User: The target is Rho guanine nucleotide exchange factor 17-like, from Amniota, possibly a single domain: MVAVGGKLWCGCQNRIVILKTSTLLQEHTFLVGQDSHRSVTCLVTSSVGIWVTLQGSAQVRLYHPASYDQLAEVDVTPPVHKMLA

The starting antibody Fv, numbered sequentially along each chain, is: VH: DVQLQESGPSLVKPSQTLSLTCSVTGDSIDDDFWSWIRKFPGNRLEYMGFVYLLGITNYNPSLKSRISITRDTSKNQYYLDLNSVTTEDTATYYCANLITEYWGQGTLVTVSA VL: DIVLTQSPATLSVTPGNSVSLSCRASQSFEDTLHWYQQKSHESPRLLIKYAKELMSGIPSRFSGSGSGTDFTLSINSVETEDFGMYFCQQRFSTSHTFGGGTKLEIK

Structure prediction before any mutation:
């Protein structure tokens, strides 16, 4: 999980759960992908937003830190941290 | 106070490039993503694309071969270029920031011989 | 790509009556669905984000419901200023697709 702008971004299965850091109450949740068998594996903050990876996926998704909109989806060479079956 | 204003030609001939400018005041275009949306004569809206930080762009797949969205942060402007237009590109074009929900007033562009 | 189908295409209503506008998605995405209103000669205005969250300054007669593929915008006791176009938009994918719209008009 990562902290961004007073919020905690937590991976749970194929979802991100957003918690308000001051209260720890859930503020929002959204799907990252449509396959419920692919869990969130990495969350990385950057100057352009939060990058999210899913188990077994070669795609990295960029999300806006305030609106939670998906801004980009990039195909990558299988990353070193990619999970093996 | 944020204002967005579309500018450009109101009439474009088929096969030419439609080029529009969005001028932004009251906010820097260095932050957030900045979008183009159009409304066709039948009142249908179409998301066209956005430009974001570090020149990251996203385009509607239906327009991907013809569209380019760019920005000039020194002028606080961003741009739409739509190549090879046809009469089906006749629409009211809006610039918008979909984070803050500020929209331009829209500009009608007619594609006609 | 995600297709949003709005129905009905046109809805005629007498002011004071309540209406519901439908938006159906070709793929399930939980609640990343937003509702816009566009009146004649105006720019679109965001009414509801994330299917159910009413935007600040929007009258409480507007409400949203649904999740997954089936979404509804409800207007309790339609007022004359409510006539115009209503669009749903998905922001689950980077295509940010709009629905085809529903025209709300006076009966």
């Amino acid at each position: 999980m990562v902290a961004v702008g007073g919020k905690l971004w937590c991976g749970c299965q194929n979802r991100i759960v957003i918690l308000k850091t001051s209260t720890l109450l859930q503020e929002h949740t959204f799907l990252v992908g449509q396959d419920s068998h692919r869990s969130v594996t990495c969350l990385v903050t950057s100057s352009v937003g939060i990058w999210v990876t899913l188990q077994g996926s070669a795609q990295v998704r960029l999300y806006h830190p305030a609106s939670y909109d998906q801004l980009a989806e990039v195909d990558v060479t299988p990353p070193v941290h990619k999970m093996l079956a | 106070d944020v204002q967005l204003q579309e500018s450009g030609p109101s009439l474009v001939k088929p096969s030419q490039t439609l080029s529009l400018t969005c001028s932004v005041t009251g906010d820097s275009i260095d932050d957030d993503f900045w979008s183009w949306i159009r409304k066709f004569p039948g009142n249908r809206l179409e998301y066209m694309g956005f430009v974001y930080l570090l020149g990251i762009t996203n385009y509607n797949p239906s327009l991907k071969s013809r569209i380019s969205i760019t920005r000039d942060t020194s002028k606080n402007q961003y741009y739409l270029d739509l190549n090879s237009v046809t009469t089906e590109d006749t629409a009211t074009y809006y610039c918008a920031n979909l984070i803050t929900e500020y929209w331009g007033q829209g500009t009608l562009v007619t594609v006609s011989a | 790509d995600i297709v949003l189908t709005q129905s009905p295409a046109t809805l005629s209503v007498t002011p004071g009556n309540s209406v519901s506008l439908s938006c159906r998605a070709s793929q399930s995405f939980e609640d990343t669905l937003h509702w816009y209103q566009q009146k004649s000669h105006e720019s679109p205005r965001l009414l509801i984000k994330y299917a159910k969250e009413l935007m600040s300054g929007i009258p409480s007669r507007f409400s949203g419901s649904g999740s997954g593929t089936d979404f509804t915008l409800s207007i309790n006791s339609v007022e004359t200023e409510d006539f115009g176009m209503y669009f749903c938009q998905q922001r689950f994918s980077t295509s940010h697709t709009f629905g085809g719209g529903t025209k709300l008009e006076i009966k």

Model: All structures and binding effects here are computed, not measured.

User: VH Tyr52 touches target Val48, His64 and Leu71 and hydrogen-bonds to Val48's backbone; VH Asn58 and VL His96 only graze the target. With arginine, aspartate and isoleucine in their respective places, do we lose affinity?

Model: Yes, predicted affinity falls sharply, and no reliable pose emerges. New charges may suit the hydrophobic patch around target Val48 and Leu71 poorly.

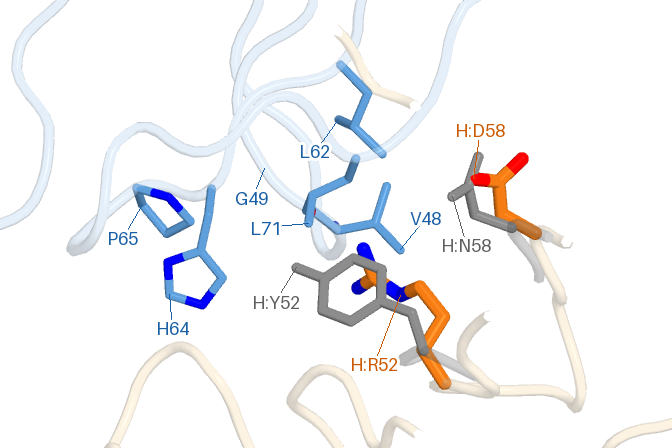
VH Arg52 and Asp58 are overlaid on the earlier pose near target Val48 and Leu71, with old side chains gray, new ones orange and target residues blue. Dashes in these pictures mark polar contacts in a single prediction; the text goes by what most predictions agree on, which may be fewer bonds.

User: VH Asp32 hydrogen-bonds to target His64, which VH Ile99 also touches. Is a design with tyrosine and phenylalanine in their places, plus leucine in place of VL His96, stronger or weaker?

Model: Weaker, by prediction, so the start remains the working design. The pose is uncertain, but two added rings might crowd target His64.

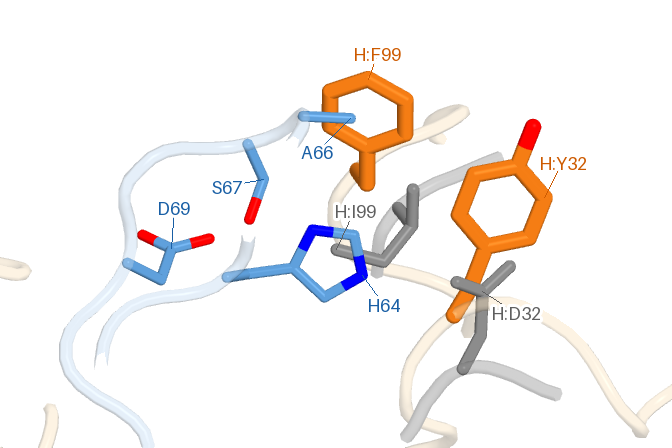
VH Tyr32 and Phe99 appear with target His64 and Asp69.

User: VH Ile56 touches target Val48; VL Tyr50 touches target His28 and hydrogen-bonds to Ser67's backbone. How does a design with valine and asparagine in their places, plus tryptophan in place of VH Tyr52, compare?

Model: It falls short in predicted affinity and cannot be placed reliably. Possibly the tyrosines fit their sites better than these replacements.

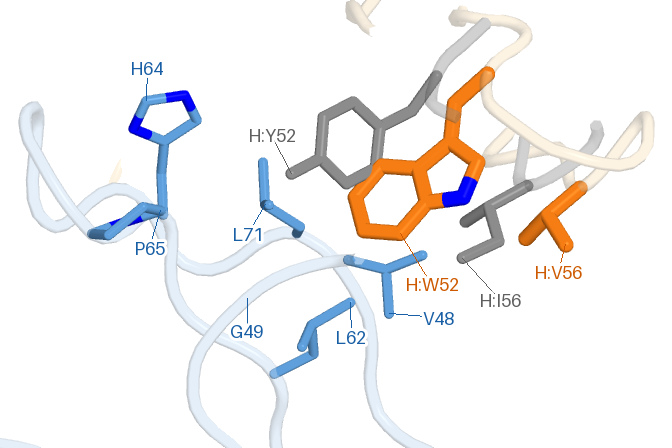
VH Trp52 and Val56 appear with target Val48, His64 and Leu71.

User: VL Ser28's backbone hydrogen-bonds to target Gln34. Is binding better with aspartate there, glutamine in place of VH Asp32 and arginine in place of VL Tyr50?

Model: No, it is predicted to be worse. The arginine rests against target Ser67 and Tyr68, but the other two make no lasting contact. Losing hydrogen bonds at all three positions, and at VH Tyr52, probably contributes.

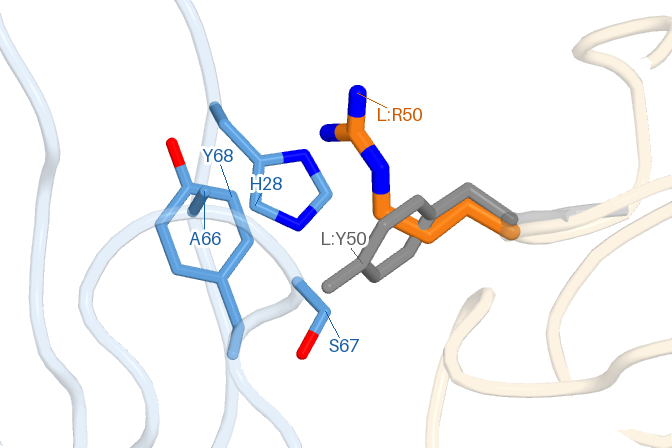
VL Arg50 appears near target Ser67 and Tyr68, with the old binder overlaid on the new pose.

User: VH Phe33 lies against target His64, Asp69 and Leu71. With arginine there and asparagine in place of both VH Asp32 and Tyr52, do we lose affinity?

Model: Yes, computed affinity drops steeply, with no dependable pose. Removing two rings likely strips the packing around target His64 and Leu71.

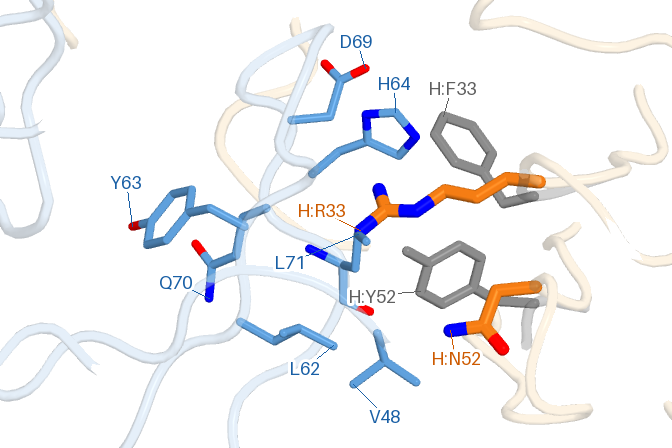
VH Arg33 and Asn52 are overlaid on the earlier pose near target His64 and Leu71.

User: VL Phe29 grazes target Leu31, VL Arg91 forms a salt bridge with target Asp69, and VL Phe92 covers target Leu31, Gly33 and Gln34. Do tyrosine, leucine and isoleucine in their places make binding stronger or weaker?

Model: Far weaker, in the prediction. The geometry is unresolved, but leucine cannot form the salt bridge, a plausible cost.

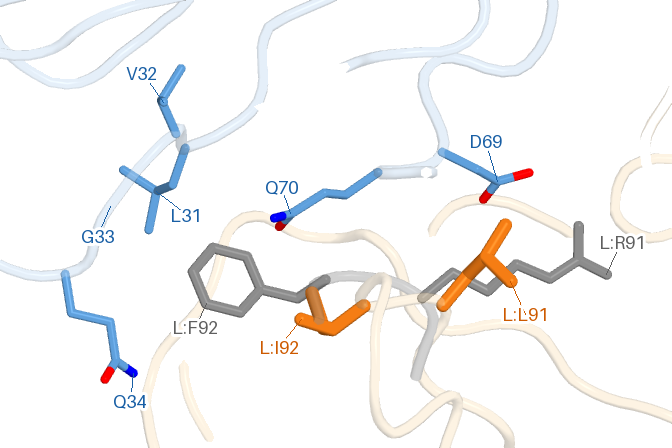
VL Leu91 and Ile92 are overlaid on the earlier pose near target Leu31 and Asp69.

User: VH Phe50 touches target Leu71. How does a design with tryptophan there and histidine in place of VH Phe33 compare?

Model: It trails the working design in modelled affinity. Tryptophan keeps the contact, while histidine only brushes target His64, Ser67, Asp69 and Leu71. The smaller, more polar ring may fill that site poorly.

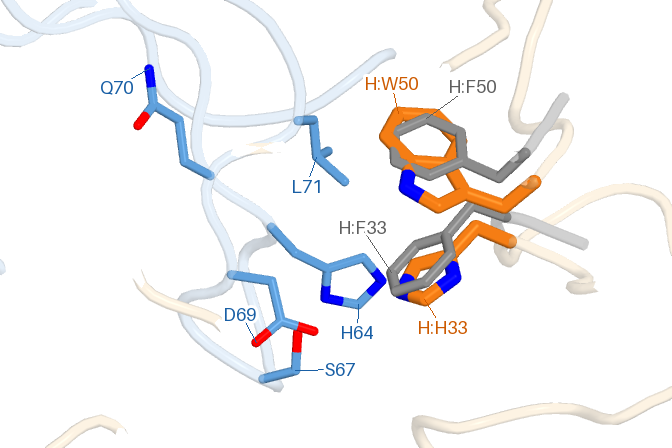
VH His33 and Trp50 appear with target His64, Asp69 and Leu71.

User: VL Asp31 skims target His28 and Thr29, and VL Thr32 skims target Phe30. Is binding better with asparagine and histidine in their places, plus isoleucine in place of VL Phe29?

Model: No, predicted binding is worse. Histidine settles against target Phe30, but VL Gln27 releases target Gln34 and VH Phe33 releases target Asp69, which may outweigh the gain.

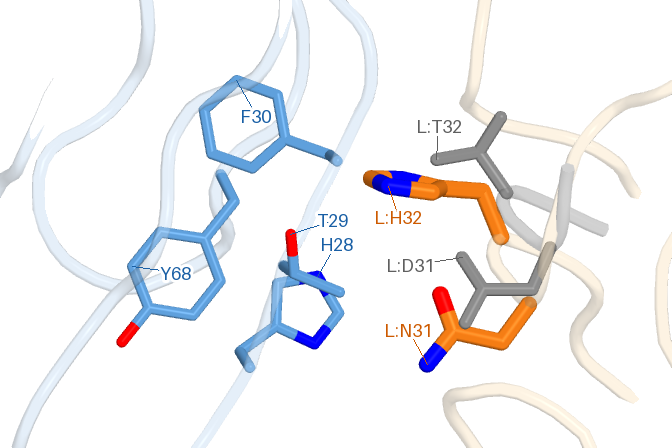
VL Asn31 and His32 appear with target His28, Thr29 and Phe30.

User: VL Gln27 hydrogen-bonds to target Gln34. With isoleucine there, tryptophan in place of VH Asp32 and alanine in place of VH Tyr52, do we lose affinity?

Model: Yes, the predicted loss is large, and no trustworthy pose results. All three substitutions remove hydrogen-bonding groups, and alanine probably leaves a gap beside target Val48.

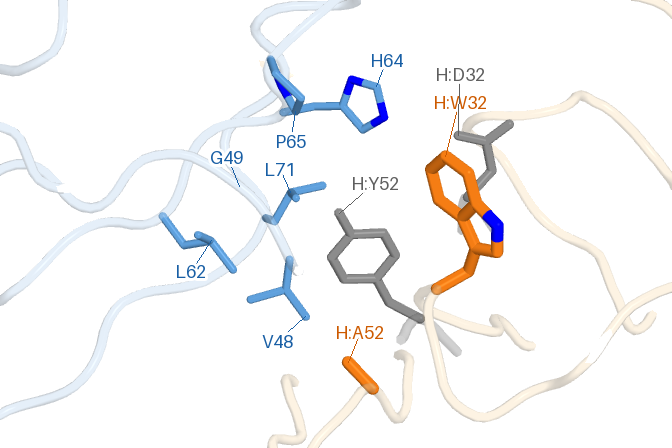
VH Trp32 and Ala52 appear with target Val48, His64 and Leu71.

User: VL Glu30 forms a salt bridge with target Arg15 and touches target Leu31. Is binding stronger or weaker with aspartate there, tyrosine in place of VH Phe33 and alanine in place of VH Ile99?

Model: Stronger, by prediction, and this becomes the working design. Tyrosine keeps the ring contacts and adds a hydrogen bond to target Asp69, while aspartate and alanine retain their predecessors' partners. VL Arg91 gains a backbone hydrogen bond to target Gln70. The added bonds may explain the gain, though no substitution is tested alone.

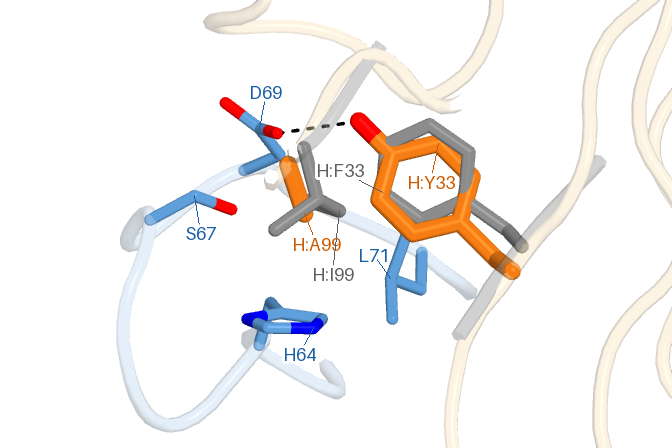
VH Tyr33 and Ala99 appear with target His64, Asp69 and Leu71.

User: VL Thr94 now hydrogen-bonds to target Gln70 and touches Leu71. How does a design with asparagine there, phenylalanine in place of VH Tyr33 and leucine in place of VH Ile56 compare?

Model: It falls short in computed affinity. Asparagine bonds to target Gln70 through its own backbone, and leucine still meets target Val48. Phenylalanine loses hold of target Asp69, consistent with the tyrosine hydroxyl being useful.

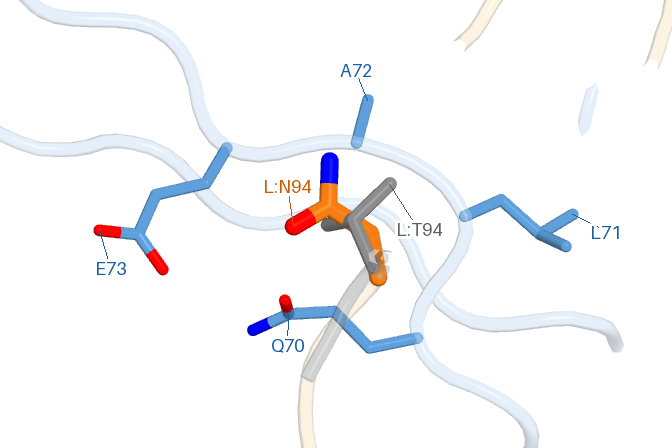
VL Asn94 appears with target Gln70, Leu71 and Ala72.

User: VH Asp30 has no stable contact, VH Leu54 touches target Val48, and VL His96 now hydrogen-bonds to target Gln70's backbone. Is binding better with lysine, glycine and lysine in their places?

Model: No, it is predicted to be about the same, so the working design stays. VL Lys96 keeps the bond and reaches target Asp69, while glycine nearly loses target Val48. Gains and losses may cancel.

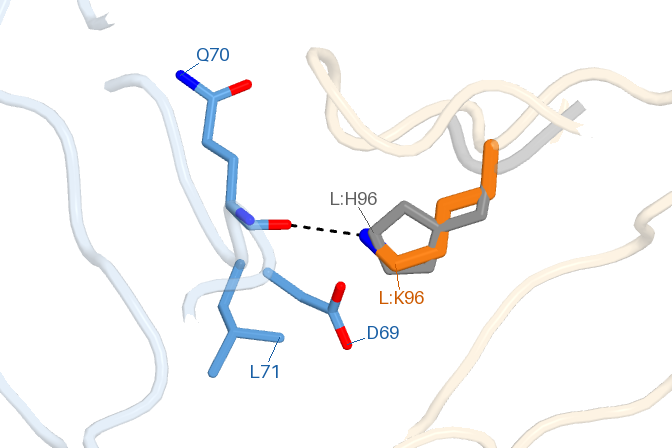
VL Lys96 appears with target Asp69, Gln70 and Leu71.

User: VL Tyr50, Arg91 and Thr94 bond to the target stretch from Ser67 to Gln70. With valine, methionine and serine in their places, do we lose affinity?

Model: Yes, expected affinity falls a long way. No pose is convincing, but losing both a ring and the charge facing target Asp69 is a likely cause.

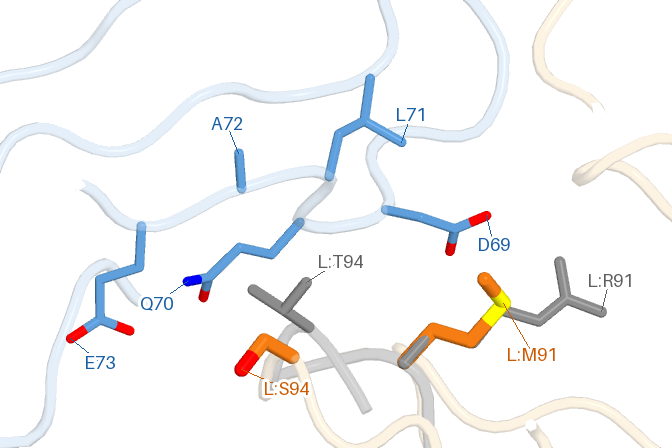
VL Met91 and Ser94 appear with target Asp69, Gln70 and Leu71.

User: Is binding stronger or weaker with lysine in place of VL Thr32, which grazes target Phe30, and glutamine in place of VL Phe92, which covers target Leu31, Gly33 and Gln34?

Model: Stronger, as modelled, and both substitutions carry forward. Lysine lies along target Phe30 and Tyr68 and hydrogen-bonds to Tyr68's backbone. Glutamine and VL Asp30 both bond to target Leu31's backbone. These polar contacts may more than repay the lost ring.

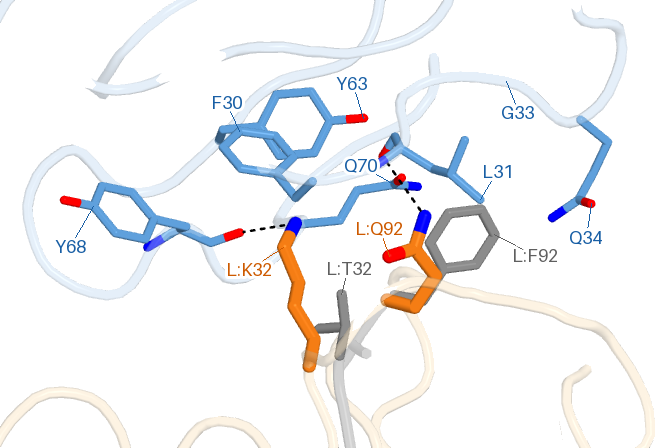
VL Lys32 and Gln92 appear with target Phe30, Leu31 and Tyr68.

User: VL Asp31 now hydrogen-bonds to target His28. How does a design with threonine there, leucine in place of VL Phe29 and phenylalanine in place of VL Lys32 compare?

Model: It outperforms the working design in predicted affinity and replaces it. Phenylalanine sits against target Tyr68 and Asp69, while leucine and threonine make only glancing contact. Ring packing may outweigh the lost hydrogen bonds, though the other substitutions could help by shaping the loop.

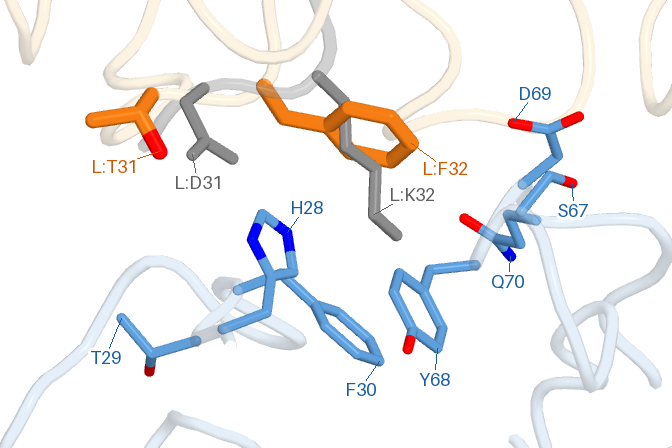
VL Thr31 and Phe32 appear with target His28, Tyr68 and Asp69.

User: VL Gln92 now only brushes target Leu31, Gln34 and Gln70. Is binding better with phenylalanine there and lysine in place of VL Phe32?

Model: No, it is predicted to be worse. Both residues recover their earlier contacts, so the contacts alone do not clearly explain the drop.

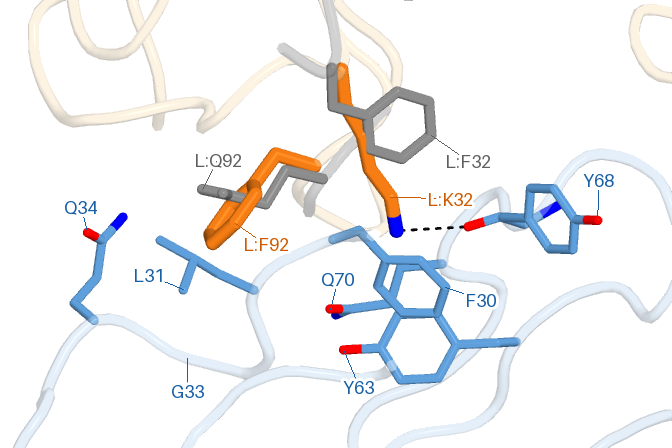
VL Lys32 and Phe92 appear with target Leu31, Gln34 and Tyr68.

User: Which design is best overall?

Model: The one carrying VH Tyr33 and Ala99 with VL Leu29, Asp30, Thr31, Phe32 and Gln92. It has a confidently modelled interface and is predicted to bind far better than the start: VH: DVQLQESGPSLVKPSQTLSLTCSVTGDSIDDDYWSWIRKFPGNRLEYMGFVYLLGITNYNPSLKSRISITRDTSKNQYYLDLNSVTTEDTATYYCANLATEYWGQGTLVTVSA VL: DIVLTQSPATLSVTPGNSVSLSCRASQSLDTFLHWYQQKSHESPRLLIKYAKELMSGIPSRFSGSGSGTDFTLSINSVETEDFGMYFCQQRQSTSHTFGGGTKLEIK

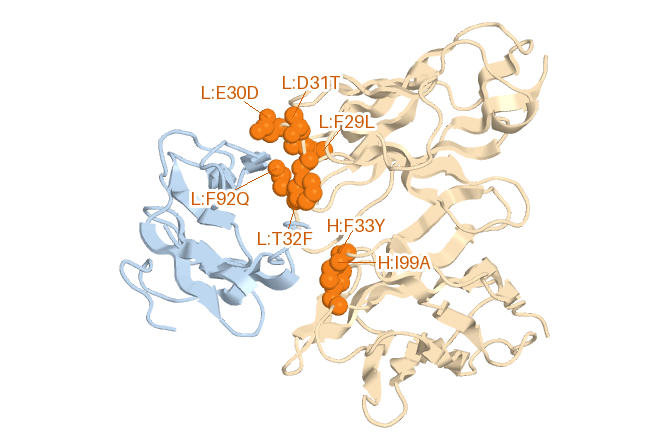
The whole complex shows the target in pale blue and the binder in pale orange, with side chains that differ from the start as orange spheres.

User: What does this target want from a binder?

Model: Substitutions come in groups, so individual preferences are inferences. The predictions favor surrounding target Asp69 with a positive charge at VL 91, a hydrogen-bonding tyrosine at VH 33 and a phenylalanine at VL 32 that also meets target Tyr68. They favor aromatic and aliphatic side chains over target Val48 and Leu71, notably VH Tyr52. Around these sit aspartates at VH 32 for target His64 and VL 30 for target Arg15, tyrosine at VL 50 for target His28 and Ser67, and glutamine at VL 92.

Small residues appear tolerated at VH 54 and 99. The predictions argue against replacing VH Asp32 or Tyr52, or VL Tyr50 or Arg91, and against histidine or arginine at VH 33: every design with one of those substitutions fares worse.